# Side-chain swaps in an antibody Fv against a DUF3168 protein

The target, a DUF3168 domain-containing protein from *Massilia*: MSTLIIRALLAGAADLGVPDSQILSGAPQATPAALPALYVAELDCVPEPGAGTRGDAALVTARVQVTAVSTGYDQTKTLLASVRRACNLQSGRIAGLDVVSVVREQTGPDVTDDAGAFRQSLDFGVTYYEAD

The starting Fv, with heavy chain (HC) and light chain (LC) each numbered sequentially: VH: QVQLVQSGAEVKKPGESVKVSCKASGYTFTDYPIHWVRQAPGQGLEWMGWIVPGYGLTQYNEKFKGRVTITADKSTSTAYMELSSLRSEDTAVYYCARGLLSLQYWGQGTTVTVSS VL: DIQMTQSPSSLSASVGDRVTITCKASQNINSRLAWYQQKPGKAPKLLISSASNLQSGVPSRFSGSGSGTDFTLTISSLQPEDFATYFCQQHVNDLYTFGQGTKVEIK

In silico complex, binder last:
Amino acid sequence: MSTLIIRALLAGAADLGVPDSQILSGAPQATPAALPALYVAELDCVPEPGAGTRGDAALVTARVQVTAVSTGYDQTKTLLASVRRACNLQSGRIAGLDVVSVVREQTGPDVTDDAGAFRQSLDFGVTYYEAD
Amino acid sequence: QVQLVQSGAEVKKPGESVKVSCKASGYTFTDYPIHWVRQAPGQGLEWMGWIVPGYGLTQYNEKFKGRVTITADKSTSTAYMELSSLRSEDTAVYYCARGLLSLQYWGQGTTVTVSS
Amino acid sequence: DIQMTQSPSSLSASVGDRVTITCKASQNINSRLAWYQQKPGKAPKLLISSASNLQSGVPSRFSGSGSGTDFTLTISSLQPEDFATYFCQQHVNDLYTFGQGTKVEIK
């Protein structure tokens, strides 16, 4: 569910320049035909220690990785800056879920893939009430 | 390319139920919400609800909560909308659509006629 | 609940006219607004997302502007294929509300 939260925040960003069809779930695989693209993957999800519940929903924190893939090094950096602005410090009702916080975490290394595309990731801690 | 293909027209009597299908292709079905939107003759668009097929997470317009059920079958990449206790004012074209927020892809529509 | 009110409900225009359609939200929705075009017997077509982002394949004569509560769809030079009904739609807090529509007719 955490990847839907991040993908919705990205889709709602007015100046991102990446259409919904290029905001993809999961870890990057082969270079997609349409660039630039964003991949959104959940790396882990744990319950918050000592936190209560809200109805059927438990408070959890997921680590979500956003990977930017583009044809240019500087384009990749600009895209990740936009990802950070769209997602960092967000809260409220997002994608049908009650989100307490979205907090920027680590930035991954620069990578060039086998097709020559530039890639870099940015992680977010997503704290929200997860149903069931 | 993304396609949403809906089931055919239905004629129903008041008090019955209708179940409309929406078969998705050209993308990973579990990655995007499927929305249901209806349009009565000569009227505007009315959002009914959505499902995230990967999680079974649903949201409903309060107007239809209790009468509408939205489901998804991941094995056939098909979403369903069932509307119960039909009334004549439920006569409309029912659309499915895919989108994270904005509805970029739409089915062809399914006409449901409710008449005595 | 957020109500969306479009103005006008209908208008008559000639090919080549500049057409302006407005949409007003009952509360601040920032830029969380889309515009759709619908021709008779067809599904709606997304024209603009996030108030101003023109969709791929949509002619550049279409533009959107505004934020907060007041939004505008503009057709700079109306073409014969632009005679249709136009809807705005908001999606704040996963509530999807359409305006009542604006029918653009040939004069």
């Amino acid at each position: 569910m955490s990847t839907l939260i991040i993908r919705a925040l990205l889709a709602g960003a007015a100046d991102l320049g990446v259409p919904d069809s290029q905001i993809l779930s999961g870890a990057p695989q082969a270079t997609p035909a349409a660039l630039p693209a964003l991949y959104v993957a959940e790396l882990d999800c744990v319950p918050e220690p000592g936190a209560g519940t809200r109805g059927d929903a438990a408070l959890v924190t997921a680590r979500v990785q956003v990977t930017a893939v583009s044809t240019g090094y500087d384009q990749t950096k600009t895209l990740l800056a936009s990802v950070r602005r769209a997602c960092n410090l967000q809260s409220g009702r997002i994608a049908g879920l009650d989100v307490v916080s979205v907090v920027r975490e680590q930035t991954g290394p620069d990578v060039t893939d086998d097709a020559g595309a530039f890639r870099q990731s940015l992680d977010f801690g997503v704290t929200y009430y997860e149903a069931d | 390319q993304v396609q949403l293909v809906q089931s055919g027209a239905e004629v129903k009597k008041p008090g019955e139920s209708v179940k409309v299908s929406c078969k998705a292709s050209g993308y990973t079905f579990t990655d995007y919400p499927i929305h249901w939107v209806r349009q009565a003759p000569g009227q505007g668009l009315e959002w009914m609800g959505w499902i995230v097929p990967g999680y079974g997470l649903t949201q409903y317009n309060e107007k239809f909560k209790g009468r509408v059920t939205i489901t998804a079958d991941k094995s056939t990449s098909t979403a369903y909308m069932e509307l119960s206790s039909l009334r004549s004012e439920d006569t409309a074209v029912y659309y499915c659509a895919r989108g994270l927020l904005s509805l970029q892809y739409w089915g062809q529509g399914t006409t449901v006629t409710v008449s005595s | 609940d957020i109500q969306m009110t479009q103005s006008p409900s209908s208008l008559s225009a000639s090919v080549g006219d500049r057409v302006t359609i407005t949409c007003k939200a009952s509360q601040n929705i920032n830029s969380r607004l889309a515009w759709y075009q619908q021709k008779p017997g067809k599904a709606p077509k997304l024209l603009i997302s996030s108030a101003s982002n023109l969709q791929s394949g949509v002619p550049s004569r279409f533009s959107g502007s505004g934020s907060g509560t007041d939004f505008t769809l503009t057709i700079s030079s109306l073409q014969p294929e632009d005679f249709a009904t136009y809807f705005c739609q908001q999606h704040v807090n996963d509530l999807y509300t359409f305006g009542q529509g604006t029918k653009v007719e040939i004069k």

All structures and outcomes below were computed by a predictive model, and none was measured in an assay.

## Step 1: HC Y55→Q / HC L100→Y

With HC Y55→Q / HC L100→Y, the design scored far below the start. HC Y55 had hydrogen-bonded to the backbone of target M1, while HC L100 lay against target R7, A11 and D20. The variant could not be placed reliably, so lost aromatic packing and crowding by the new tyrosine were only possible explanations.

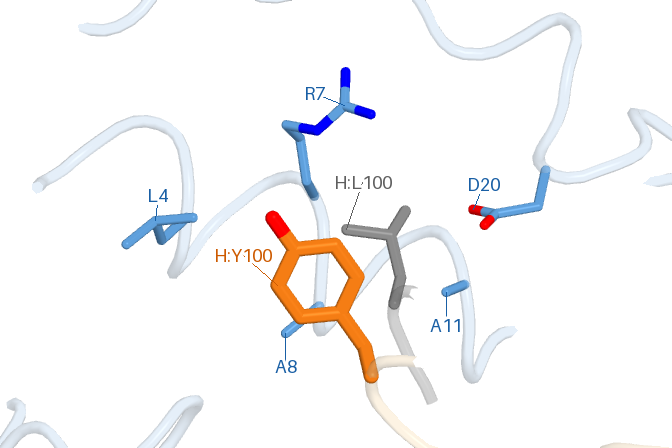
HC L100→Y beside target L4, R7, A8, A11 and D20, with the old side chain gray, the new one orange and target residues blue. These views use one predicted model apiece and draw its polar contacts as dashes; the text goes by what most predictions agree on, which may be fewer bonds.

## Step 2: LC N53→V / LC D94→G

Predicted binding was greatly reduced by LC N53→V / LC D94→G. Both original residues had hydrogen-bonded to the target backbone, LC N53 at A14 and LC D94 at A95 and G96. Neither replacement offered a polar side chain, which may have mattered, but no dependable structure emerged.

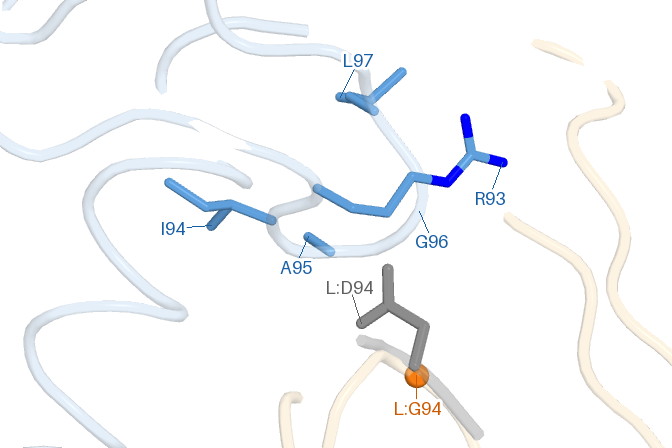
LC D94→G beside target R93 through L97.

## Step 3: HC D31→S / HC Y32→R

The modelled interaction got much weaker after HC D31→S / HC Y32→R. The backbone of HC D31 had bonded to target R7, and HC Y32 to the backbone of target D20. Removing an acid and adding a base near target R7 could have caused repulsion, although the new binding geometry was uncertain.

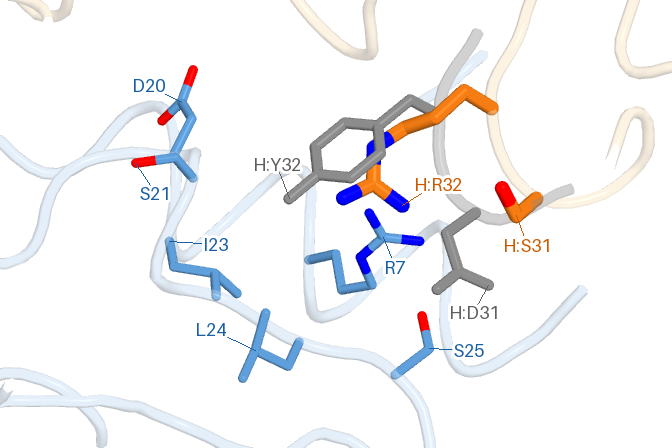
HC D31→S / HC Y32→R near target R7, D20 and S25.

## Step 4: HC D31→A / HC Y32→S

HC D31→A / HC Y32→S also scored far below the start. HC A31 kept the backbone bond to target R7, but HC S32 bonded to that arginine in place of the tyrosine's contacts with target D20. HC R98 also came close to target R7, suggesting a cost from like charges as well as lost packing.

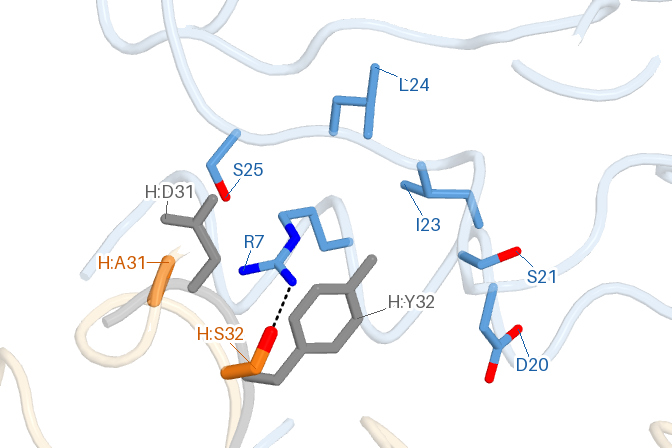
HC D31→A / HC Y32→S near target R7, D20 and S25.

## Step 5: HC D31→V / LC D94→G

The variant carrying HC D31→V / LC D94→G was expected to be a much weaker binder. The aspartates had touched separate sites, HC D31 at target R7 and LC D94 at target A95 and G96. No trustworthy complex was obtained, and since LC D94→G again had a partner, its own cost remained unknown.

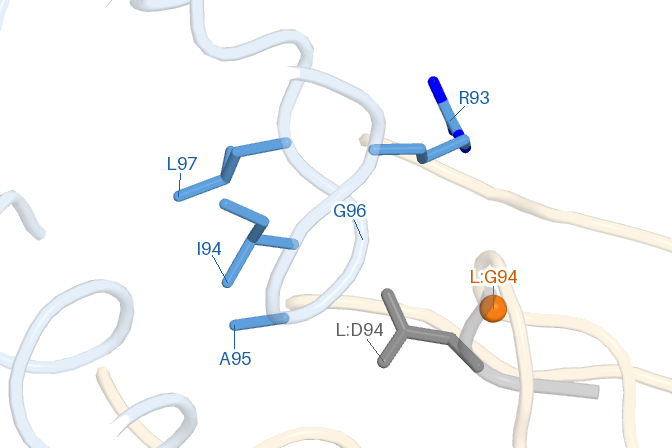
LC D94→G near target A95, G96 and their neighbors.

## Step 6: HC D31→N / HC L57→T

HC D31→N / HC L57→T sharply reduced predicted binding, leaving the start as the best design so far. HC L57 had rested against target L97, a hydrophobic pairing that the smaller, polar threonine might serve poorly. Asparagine also removed a negative charge near target R7. The model was too uncertain to support either explanation.

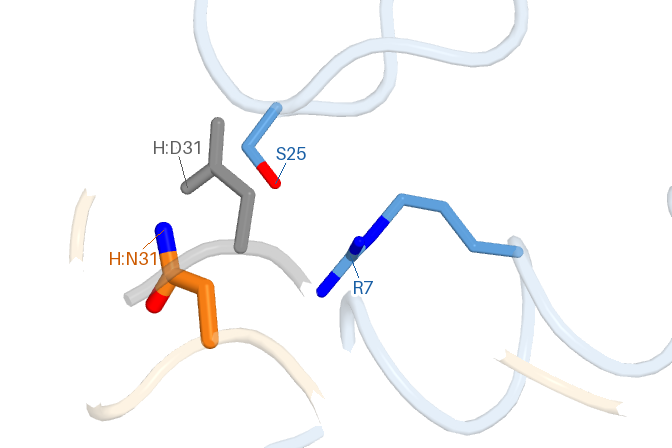
HC D31→N with target R7 and S25.

## Step 7: HC P33→F / HC Q104→N

With HC P33→F / HC Q104→N, the design scored above the start, and both swaps were carried forward. HC P33 had made no consistent contact, whereas the phenylalanine packed against target L4 and A95, bridging a helix and a loop. HC residue 104 only grazed target D20 and S21 in either form.

The new hydrophobic bridge was a plausible cause, though it was not tested alone and the whole Fv shifted. HC Y32 moved from target D20 to R7, HC D31 gained a hydrogen bond to target S25, and HC W50 left target A95.

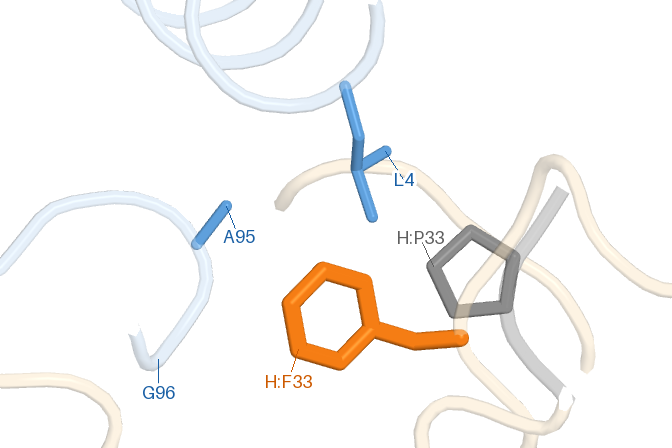
HC P33→F with target L4, A95 and G96.

## Step 8: LC S52→T / LC N53→E

LC S52→T / LC N53→E made the modelled interaction weaker than in step 7 and was dropped. LC residue 52 was marginal before and after. LC N53, however, had been bonding to the backbone of target V18, while the glutamate merely brushed target A14 and D15. LC Q55 also lost its bond to the backbone of target D20. An added acid may have been ill suited to this already acidic loop.

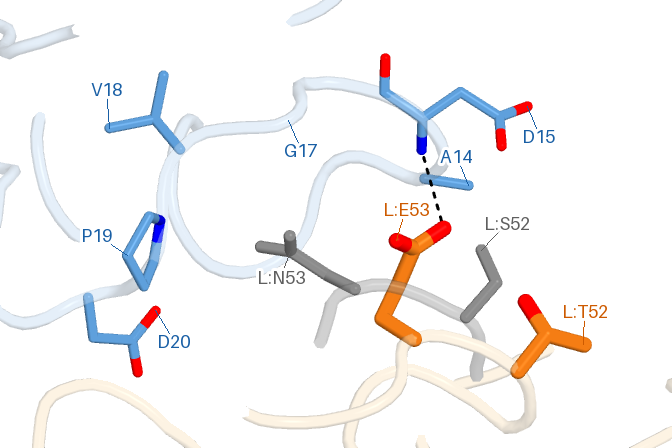
LC S52→T / LC N53→E near target A14, D15, V18 and D20.

## Step 9: HC L100→V / HC L101→G

Predicted binding was improved by HC L100→V / HC L101→G, giving a new best design so far. HC L100 had contacted target R7, A11 and I23, and the valine settled against R7 and A8. HC G101 gave up most of the leucine's contact with target A8 and A11.

Although HC D31 lost its backbone bond to target R7, packing appeared between HC W50 and target A95, HC N104 and target D20, and LC S31 and target A14. Less bulk against the helix may have let the surrounding binder loops sit closer.

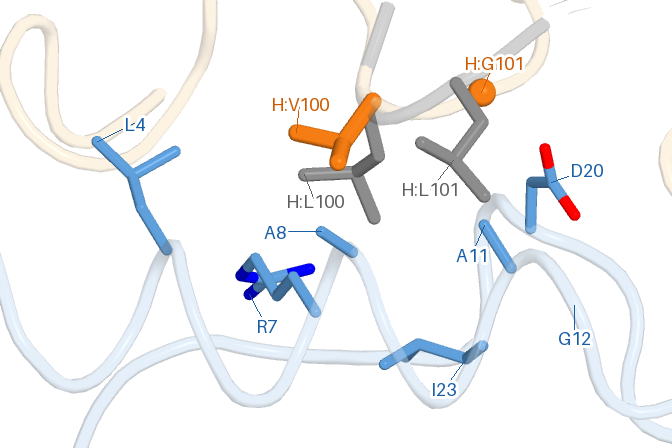
HC L100→V / HC L101→G near target R7, A8, A11 and I23.

## Step 10: HC N104→Q / LC N53→S

The pair HC N104→Q / LC N53→S scored far below the step 9 design and was discarded. HC Q104 still lay against target D20. LC S53 touched target P19 but lacked the asparagine's packing on target G17 and backbone bond to V18, perhaps because serine was too short. LC Q55 also lost target D20 and HC F33 lost target L4, losses that new contacts from LC S49 apparently did not offset.

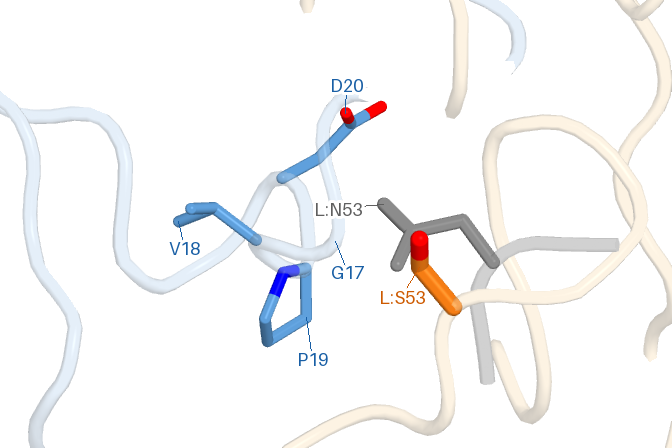
LC N53→S beside target G17 through D20.

## Step 11: HC F29→D / LC S31→Y

The variant carrying HC F29→D / LC S31→Y was expected to be a stronger binder and became the best design so far. HC F29 had had no stable partner on the target, but the aspartate formed a salt bridge with target R7 and a hydrogen bond to S25. LC residue 31 packed against target A14 both before and after. Charge pairing offered the clearest explanation, although the tyrosine's broader surface may have contributed.

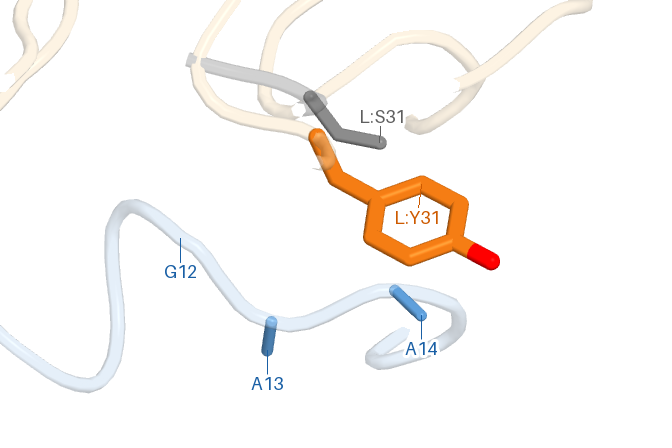
LC S31→Y with target G12, A13 and A14.

## Step 12: LC S49→Q / LC L54→T

After LC S49→Q / LC L54→T, the modelled interaction got much weaker, and neither swap was kept. The framework residue LC S49 had hydrogen-bonded to target D20; glutamine bonded to that residue's backbone and pressed against target P19. LC T54 lost only a glancing contact. Meanwhile LC Q55 lost its hold on target D20, and LC S56 on P19, suggesting that the longer glutamine displaced useful neighbors.

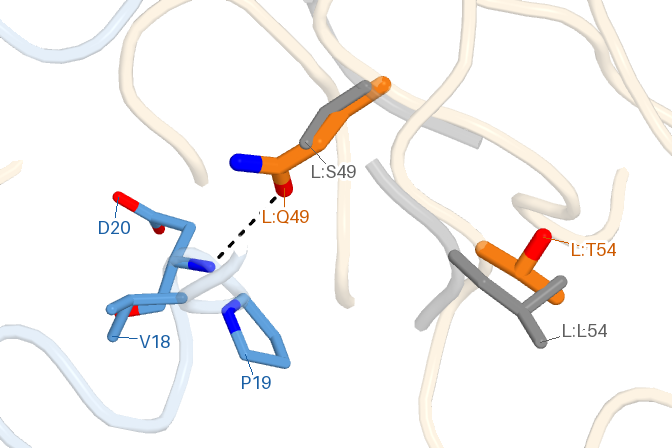
LC S49→Q / LC L54→T beside target V18, P19 and D20.

## Step 13: HC F33→Y / HC V100→S

HC F33→Y / HC V100→S greatly reduced predicted binding relative to step 11. HC Y33 gained a bond to the backbone of target A95 but no longer packed against L4. HC V100 had fitted against target L4, R7 and A8, whereas serine scarcely reached the helix. Both swaps put hydroxyl groups into a largely nonpolar patch, where new hydrogen bonds probably could not repay the lost packing.

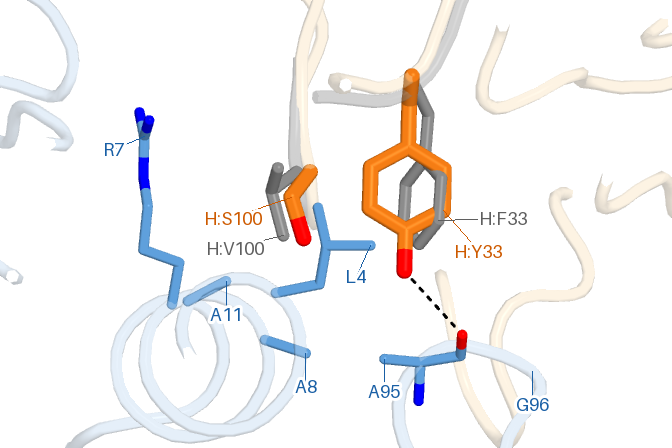
HC F33→Y / HC V100→S near target L4, R7, A8 and A95.

## Step 14: HC Y27→I / LC N53→E

With HC Y27→I / LC N53→E, the variant scored far below the best design so far. HC I27 lost a faint contact with target S25. LC N53 had bonded to the backbone at both target G17 and V18; glutamate, lacking the amide's hydrogen-bond donor, kept only the G17 bond. LC S49 and LC S50 also lost bonds to this loop, and HC R98 approached the like-charged target R7, so the cost may have been spread widely.

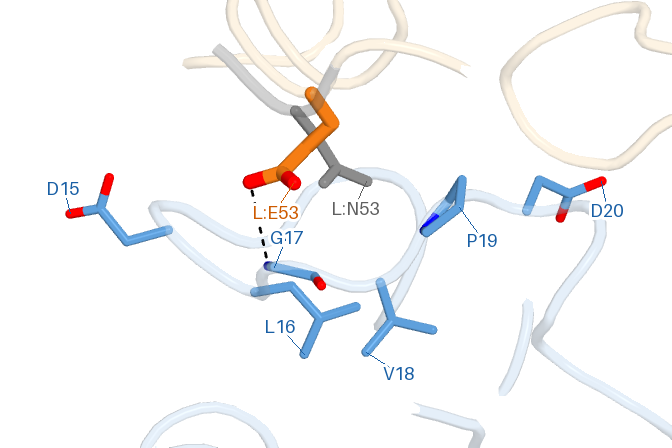
LC N53→E beside target D15 through D20.

## Step 15: HC D29→T / LC S50→L

A much weaker binder was expected from HC D29→T / LC S50→L, so the step 11 design stood. HC T29 touched target S25 but could not keep the salt bridge to R7. LC L50 spread over target A11 through A14, replacing the serine's bonds to the backbone of A11 and A13. Both swaps traded specific polar interactions for packing, apparently a poor exchange here.

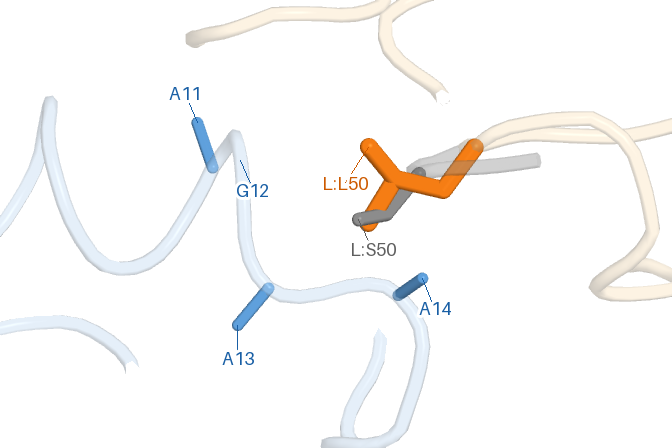
LC S50→L beside target A11 through A14.

## Step 16: LC Y31→S / LC S56→R

Predicted binding was reduced by LC Y31→S / LC S56→R, and the pair was set aside. LC S31 still met target A14, but LC R56 only skimmed target P19, S21, Q22 and A34, where serine had sat against P19. Bonds from LC S50 to the backbone of target A13 and from LC H91 to that of A11 also disappeared. Either swap might have loosened the LC's fit.

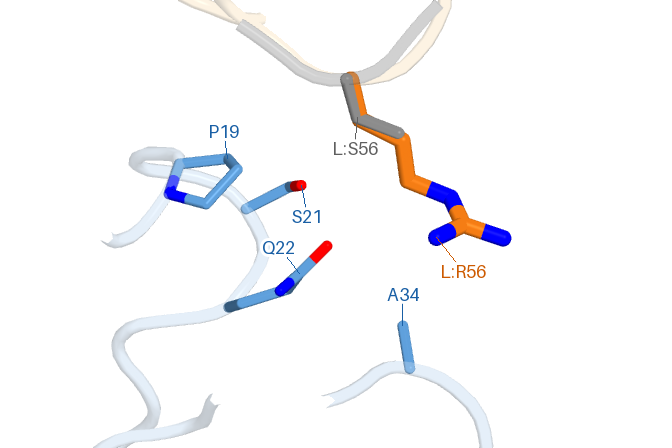
LC S56→R with target P19, S21, Q22 and A34.

## The final design and what the target favored

The overall best was the step 11 design, which scored far above the start and had a confidently predicted interface. It carried HC F29→D / HC P33→F / HC L100→V / HC L101→G / HC Q104→N / LC S31→Y.

Its sequence: VH: QVQLVQSGAEVKKPGESVKVSCKASGYTDTDYFIHWVRQAPGQGLEWMGWIVPGYGLTQYNEKFKGRVTITADKSTSTAYMELSSLRSEDTAVYYCARGVGSLNYWGQGTTVTVSS VL: DIQMTQSPSSLSASVGDRVTITCKASQNINYRLAWYQQKPGKAPKLLISSASNLQSGVPSRFSGSGSGTDFTLTISSLQPEDFATYFCQQHVNDLYTFGQGTKVEIK

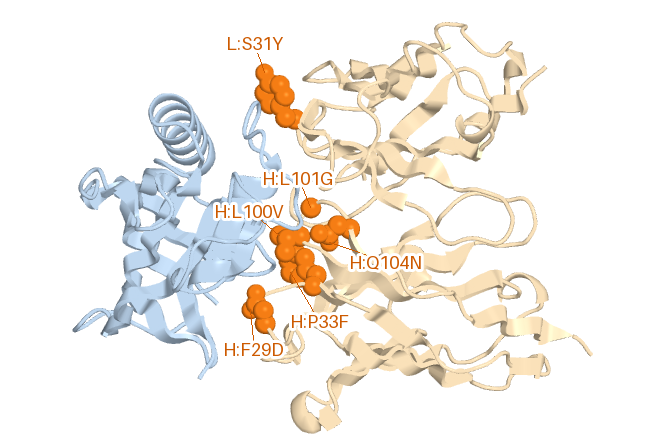
The whole final complex, with the target pale blue, the binder pale orange and side chains that differ from the start as orange spheres.

Because every swap came in a pair, preferences at single positions remained inferences. Around the target helix, the predictions favored an acid at HC 29 facing target R7, phenylalanine at HC 33 between target L4 and A95, and a compact hydrophobic residue at HC 100 beside glycine at HC 101. HC W50, HC L57 and LC D94 held the adjoining target loop at A95 to L97, while HC V52 and HC Y55 covered target M1.

Along target A11 to D20, the predictions favored neutral hydrogen-bonding side chains of the appropriate length: serine at LC 49 and 50 and asparagine at LC 53, supported by LC Q55 and LC H91. LC Y31, LC S56 and HC N104 supplied packing. The predictions disfavored variants with glutamate at LC 53, larger residues at LC 49, 50 or 56, added hydroxyl groups at HC 33 and 100, or glycine at LC 94.